# Designing a minibinder for a phage PVL protein

An isoleucine on one strand of the target, a phage PVL protein from Bacilli, lies where the starting minibinder's first strand and second helix converge. Every structure and binding outcome here is computed, not measured.

Target sequence: MAKIKRKVEMTLPKLIEWAWENEVSDKAFYSNLDGGSVYFDKIQNLSIEHEIAINETFTVEIEEEIMKETEIPKLVSINRNNLNEVNINFNCSIRQFLYRSDYNYYILNDDDTMTLIWKDGAMVDD

Starting binder: DSEFKNMSFRLVNEDGEPIVYIDDTKYTLKGALKDDIIDNDAVLEQLRDLAEEASEEGDEEEAEQIKEAVKSFAPVAKNLAKLRQ

Backbone model:
Amino acid sequence: MAKIKRKVEMTLPKLIEWAWENEVSDKAFYSNLDGGSVYFDKIQNLSIEHEIAINETFTVEIEEEIMKETEIPKLVSINRNNLNEVNINFNCSIRQFLYRSDYNYYILNDDDTMTLIWKDGAMVDD
Amino acid sequence: DSEFKNMSFRLVNEDGEPIVYIDDTKYTLKGALKDDIIDNDAVLEQLRDLAEEASEEGDEEEAEQIKEAVKSFAPVAKNLAKLRQ
């Protein structure tokens, strides 16, 4: 299954729940307000430095499975029968374009690589 | 950021003539074909020339839009060369 990385803001309780569920280790997170910090050690123990207000958030990068409904920041479509036809659409999903059946779809990543996510009328496995 | 949310770029070969649409604005690119395959480097070069021309004519909004299209297409063009292998 293809996945997209995106940044989400979490309050402290959500961050802790997410971190333990995802076995986060040896990693620190810093408040978006220059307040406190949260550290998960190599055996996933939590430590907190400084005061963290109820409304403080932490920016976390998560991976999400891509579905045909998932909005993609830079969605590239290429006609599989004519590589001379290329489209780039921003913040769109594949579902918006499914009336066109002859395209393969890619994500243009921030590092300028492309990831194939839709081929021959189906989401790409693996 | 949000002002580019609806921007689209479309490159097509229509009857032996490469055409770029940036949103709904059509640009016909002469000489950007080699053996019926779009020469993406030529496309990029011609788009840069069109942006410069628009700026020289005082149409800075058009020039910026074309520059953003070039910025988006350049990495795609590199990946297309790999796909055509």

That isoleucine is target Ile88. The binder's first strand pairs with the target backbone there and at target Val86, while its second helix covers the neighboring nonpolar side chains. All mutations are in the binder, and residues belong to it unless called the target's. Each variant is built on the running best and compared with it.

## Leucine 11 to lysine, leucine 83 to phenylalanine

What follows from a strand charge and a helix ring? The pair is predicted to be severely damaging, leaving no reliable pose. Leu11 pairs its backbone with target Val86, and Leu83 rests against target Tyr106. Charge or bulk could be responsible.

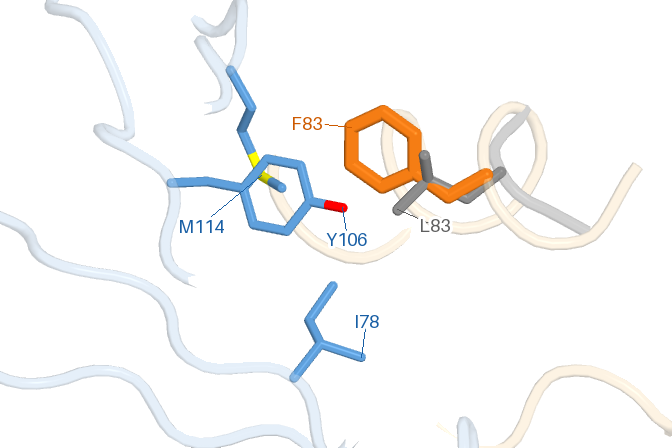
Leucine 83 to phenylalanine near target Ile78, Tyr106 and Met114, with the old side chain gray, the new orange and target residues blue. In every panel, a dashed line is a polar contact in that particular model; the text goes by what most predictions agree on, which may be fewer bonds.

## Phenylalanine 73 to leucine, leucine 80 to asparagine, leucine 83 to methionine

How does this remodelled second helix fare? It comes out far behind in the prediction, with no dependable placement. The original residues cover target Ile88, Ile78, Val86 and Tyr106. Polar Asn80 plausibly suits target Ile78 and Val86 poorly, though its effect is not isolated.

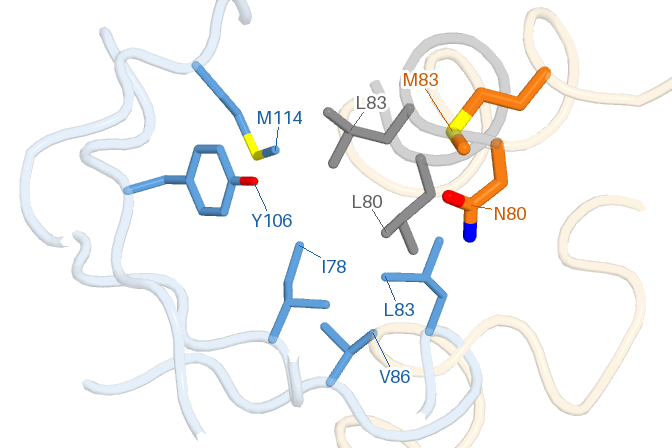
Leucine 80 to asparagine and leucine 83 to methionine on the earlier pose, near target Ile78, Val86 and Tyr106.

## Aspartate 36 to phenylalanine, valine 76 to leucine

What do larger loop and helix residues bring? The variant is expected to be a weaker binder. Position 36 keeps its backbone hydrogen bond to target Asn84. Leu76 still meets target Val76 and Leu108 but loses target Ile88 and Met114, and the strand pairing slips. The longer side chain may fit less neatly.

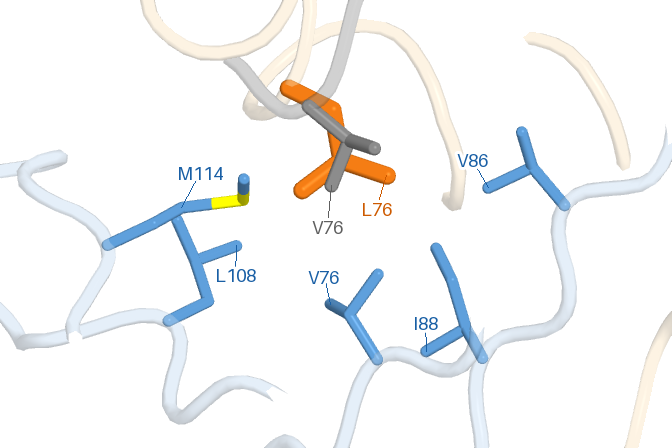
Valine 76 to leucine among target Val76, Ile88, Leu108 and Met114.

## Phenylalanine 9 to glutamine, arginine 84 to alanine

What happens when both strand and helix change? The prediction puts this variant far behind, without a trustworthy pose. Phe9 lies against target Ile88, while Arg84 hydrogen-bonds to target Asn84 and the backbone of target Leu83. Losing either nonpolar cover or those bonds could explain it.

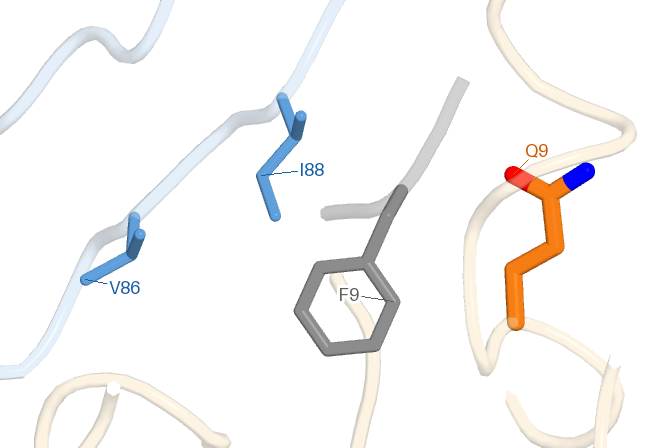
Phenylalanine 9 to glutamine on the earlier pose, beside target Val86 and Ile88.

## Lysine 5 to histidine, phenylalanine 73 to tyrosine, valine 76 to alanine

What comes of two new rings and a shorter side chain? They are predicted to be very damaging, and the pose becomes uncertain. Loop residue Lys5 touches target Asn91; Phe73 and Val76 share target Ile88. Alanine may leave a gap, and tyrosine may bring a hydroxyl into nonpolar surroundings.

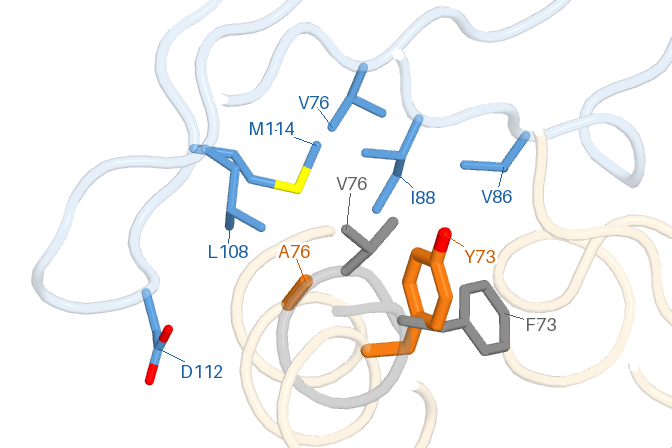
Valine 76 to alanine and phenylalanine 73 to tyrosine, near target Val76, Ile88 and Leu108.

## Serine 8 to glutamine, alanine 69 to serine

How do these polar substitutions fare? They are predicted to be advantageous, and both enter the running best. On the strand, Ser8 only grazes the target, whereas Gln8 lies against target Asn89 and hydrogen-bonds to it. Lys5 also gains a backbone bond to target Asn91. Helix position 69 makes no lasting contact either way, so glutamine's reach is the likelier explanation.

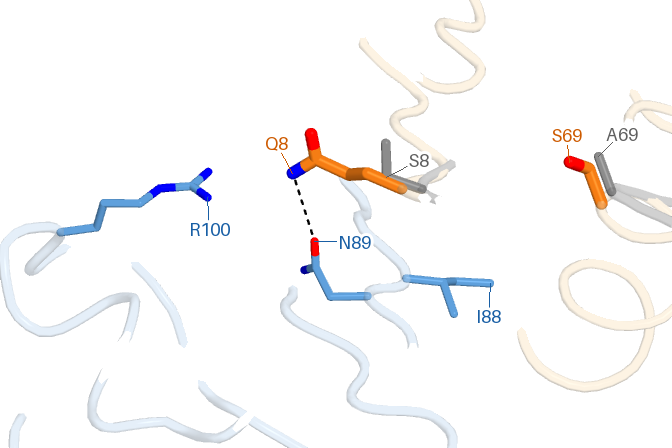
Serine 8 to glutamine and alanine 69 to serine, with target Ile88, Asn89 and Arg100.

## Serine 72 to arginine, phenylalanine 73 to methionine, proline 75 to histidine

What does rebuilding this helical turn do? A much weaker binder is expected, with no settled pose. Ser72 touches target Phe90, Phe73 meets target Ile88, and Pro75 meets target Leu108 and Asp112. Arginine and histidine may crowd positions held by compact residues.

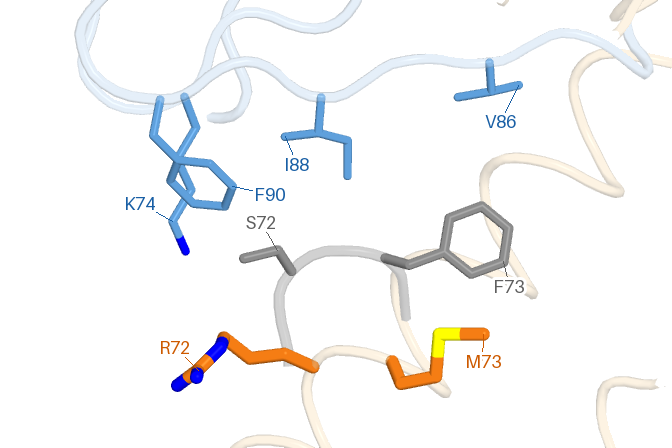
Serine 72 to arginine and phenylalanine 73 to methionine on the earlier pose, near target Ile88 and Phe90.

## Glutamine 8 to serine, phenylalanine 73 to histidine

What if serine returns alongside a different ring? The variant falls far behind in the prediction and cannot be placed reliably. Gln8's bond to target Asn89 is given up, but the starting design docks with serine there. Suspicion therefore falls on polar His73 beside target Ile88.

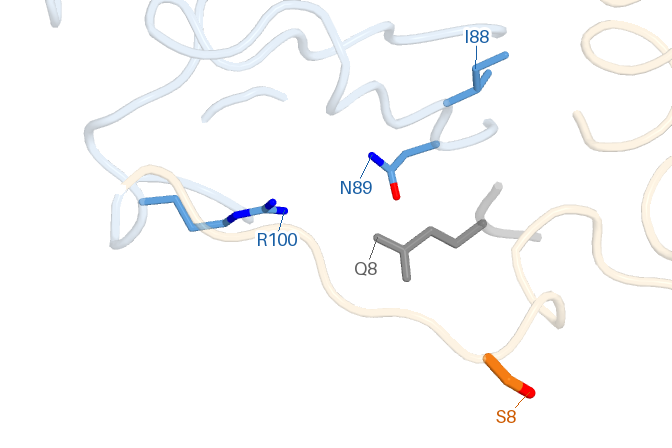
Glutamine 8 to serine on the earlier pose, near target Ile88 and Asn89.

## Proline 75 to tyrosine, valine 76 to phenylalanine

How are adjacent aromatics received on the helix? They are predicted to be highly damaging, and no credible pose remains. Pro75 and Val76 already sit against target Leu108, so there may be too little room for large rings.

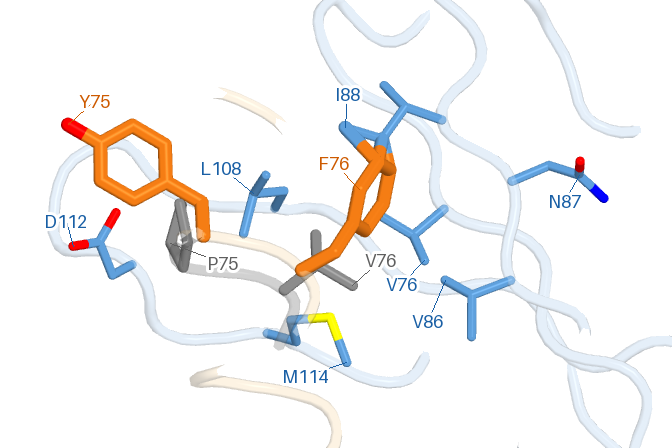
Valine 76 to phenylalanine and proline 75 to tyrosine, near target Ile88, Leu108 and Asp112.

## Valine 12 to serine, phenylalanine 73 to aspartate, valine 76 to arginine

What is the effect of a hydroxyl and opposite charges? The modelled variant comes out far behind, its pose unresolved. Strand residue Val12 touches target Glu85, while Phe73 and Val76 cover nonpolar surface around target Ile88. Burying charges there is probably costly.

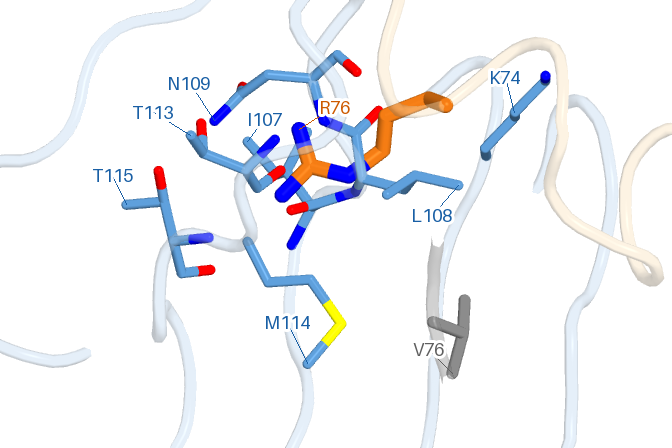
Valine 76 to arginine on the earlier pose, near target Lys74, Leu108 and Met114.

## Phenylalanine 4 to leucine, arginine 48 to lysine, serine 72 to threonine

Do these conservative mutations matter? They are predicted to be tolerated, with no clear gain, and are not kept. Thr72 adds target Ile88 to its contact with target Phe90, and Arg10 gains a salt bridge to target Glu85. Loop position 4 loses a faint touch on target Phe90; position 48, in the first helix, has no steady contact. Added contacts need not improve a design.

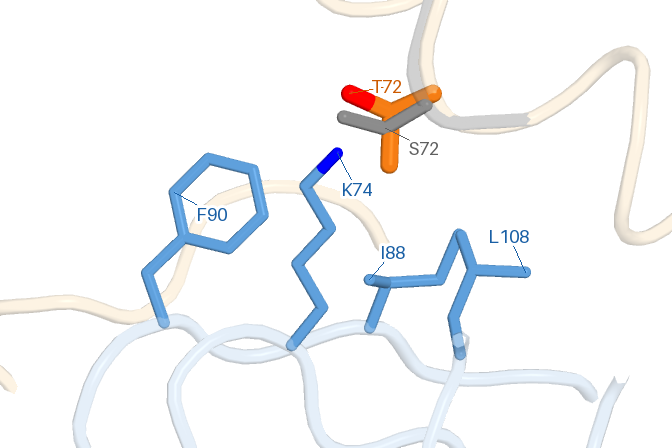
Serine 72 to threonine near target Ile88 and Phe90.

## Asparagine 13 to isoleucine, leucine 80 to glutamate, arginine 84 to serine

How does this redistribution of polarity turn out? The expected binding is far weaker, with no convincing pose. Loop residue Asn13 only brushes target Asn84. More plausibly, Glu80 puts charge against target Ile78 and Val86, or Ser84 is too short for arginine's hydrogen bonds.

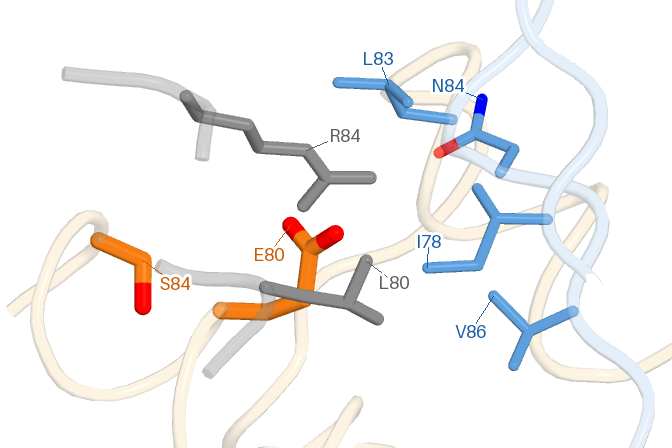
Leucine 80 to glutamate and arginine 84 to serine on the earlier pose, near target Ile78, Leu83, Asn84 and Val86.

## Lysine 5 to arginine, leucine 11 to histidine

What do mutations at either end of the paired stretch do? They are predicted to be severely damaging, leaving the placement unreliable. Lys5 bonds to target Asn91 and Leu11 to target Val86, both through backbone that the new residues also possess. These contacts do not explain the result.

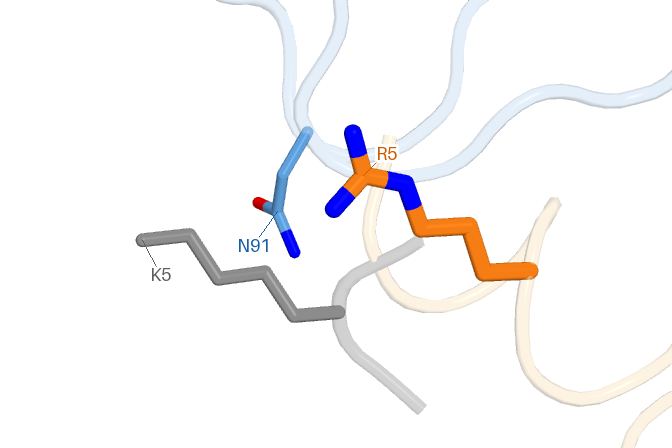
Lysine 5 to arginine on the earlier pose, beside target Asn91.

## Methionine 7 to phenylalanine, phenylalanine 9 to leucine, valine 12 to asparagine

How does a rewritten first strand fare? It comes out ahead in the prediction and becomes the running best, all three mutations included. The pairing slides by two residues: position 7 moves from target Phe90 to Ile88, and position 9 from target Ile88 to Val86. Lys5 now pairs with target Phe90, which Phe4 also touches, and Asn6 replaces Gln8 in bonding to target Asn89. Asn12 lacks valine's contact with target Glu85.

Phe7 thus inherits Phe9's place against target Ile88, which may stabilize the new alignment, although no mutation is tested alone.

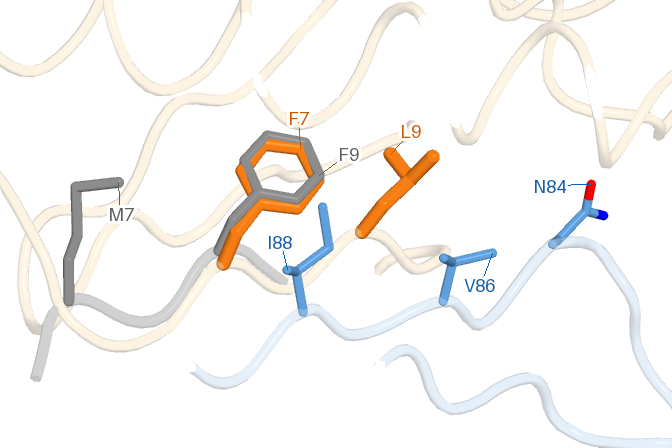
Methionine 7 to phenylalanine and phenylalanine 9 to leucine, with the old binder on the new pose, near target Asn84, Val86 and Ile88.

## Serine 2 to asparagine, isoleucine 19 to valine, glutamine 46 to arginine

What changes with mutations in the opening loop, second strand and first helix? The prediction is about level, so the running best stands. None of the original residues holds the target, and Asn2 merely skims target Gln96, Phe97 and Arg100. Hydrogen bonds from Asn6 to target Asn89 and Arg84 to target Asn84 disappear without evident cost.

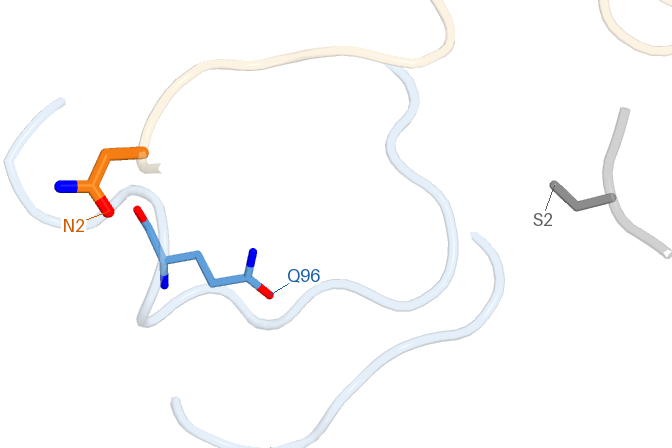
Serine 2 to asparagine, with the old binder on the new pose, near target Gln96.

## Leucine 11 to aspartate, asparagine 79 to valine

What does swapping polarity between strand and helix bring? A far weaker binder is expected, with no assured pose. Leu11 now leans on target Asn84. Asn79 touches target Met114 and hydrogen-bonds to the backbone of target Asp112, which valine's side chain cannot do. Either mutation could be responsible.

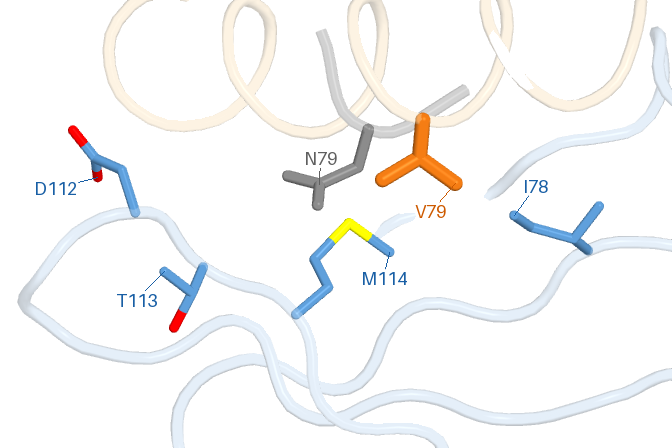
Asparagine 79 to valine near target Asp112 and Met114.

## Aspartate 36 to asparagine, asparagine 79 to arginine

How does a more positive binder fare? It comes out far behind in the prediction, lacking a dependable pose. Position 36 bonds to target Asn84 through its backbone, which asparagine retains. Arginine may be too long to reproduce Asn79's bond to target Asp112.

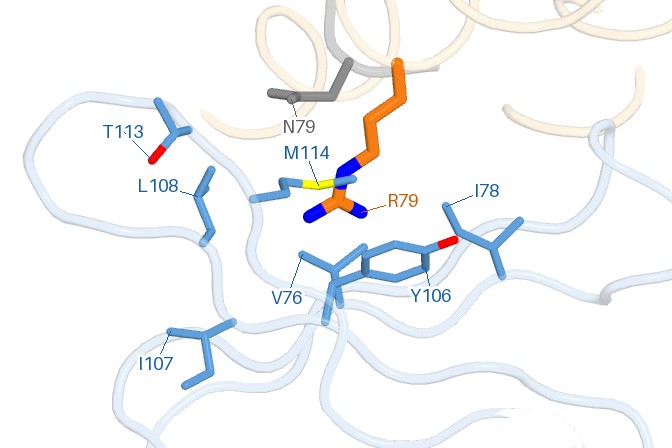
Asparagine 79 to arginine on the earlier pose, near target Tyr106, Leu108 and Met114.

## Aspartate 36 to leucine, leucine 83 to valine

What do these nonpolar substitutions in loop and helix achieve? They are predicted to be damaging. Leu36 keeps the backbone bond to target Asn84, and Val83 meets target Ile78 and Tyr106 more firmly than leucine does. However, the pose shifts, and Phe7 pairs with target Phe90 instead of Ile88. That slip may outweigh the closer helix contact.

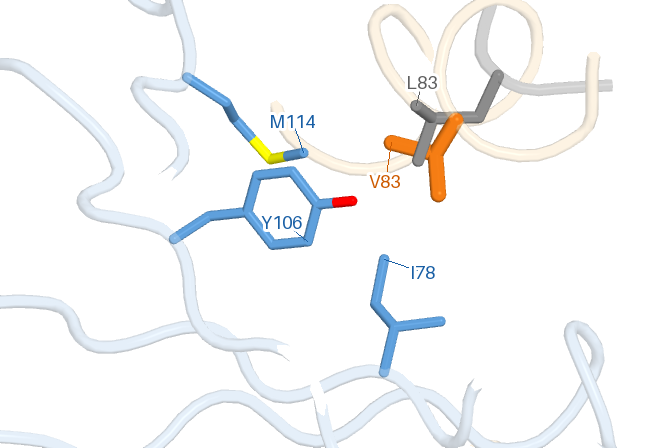
Leucine 83 to valine near target Ile78, Tyr106 and Met114.

## What the predictions favor

The overall best carries Phe7, Gln8, Leu9, Asn12 and Ser69. It is expected to be a stronger binder than the start, and its interface is modelled with confidence.

Final binder: DSEFKNFQLRLNNEDGEPIVYIDDTKYTLKGALKDDIIDNDAVLEQLRDLAEEASEEGDEEEAEQIKESVKSFAPVAKNLAKLRQ

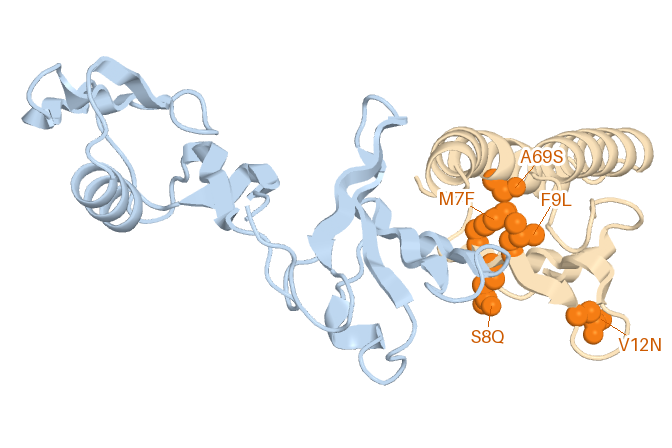
The final complex, with the target pale blue, the binder pale orange and side chains differing from the start as orange spheres.

The predictions favor a strand whose backbone at positions 5, 7 and 9 pairs with target Phe90, Ile88 and Val86, with phenylalanines at 7 and 73 against target Ile88. Along the helix, they favor compact Pro75 and Val76 by target Leu108, and nonpolar Leu80 over target Ile78 and Val86. Polar contacts belong at the rim: Asn79 to target Asp112, Arg84 to target Leu83, and the backbone of positions 36 and 38 to target Asn84.

Because mutations come in groups, individual preferences remain inferences. The predictions argue against charged or polar residues at 73, 76 and 80, large rings at 75 and 76, and replacing Leu11, Asp36 or Asn79 with the alternatives tried.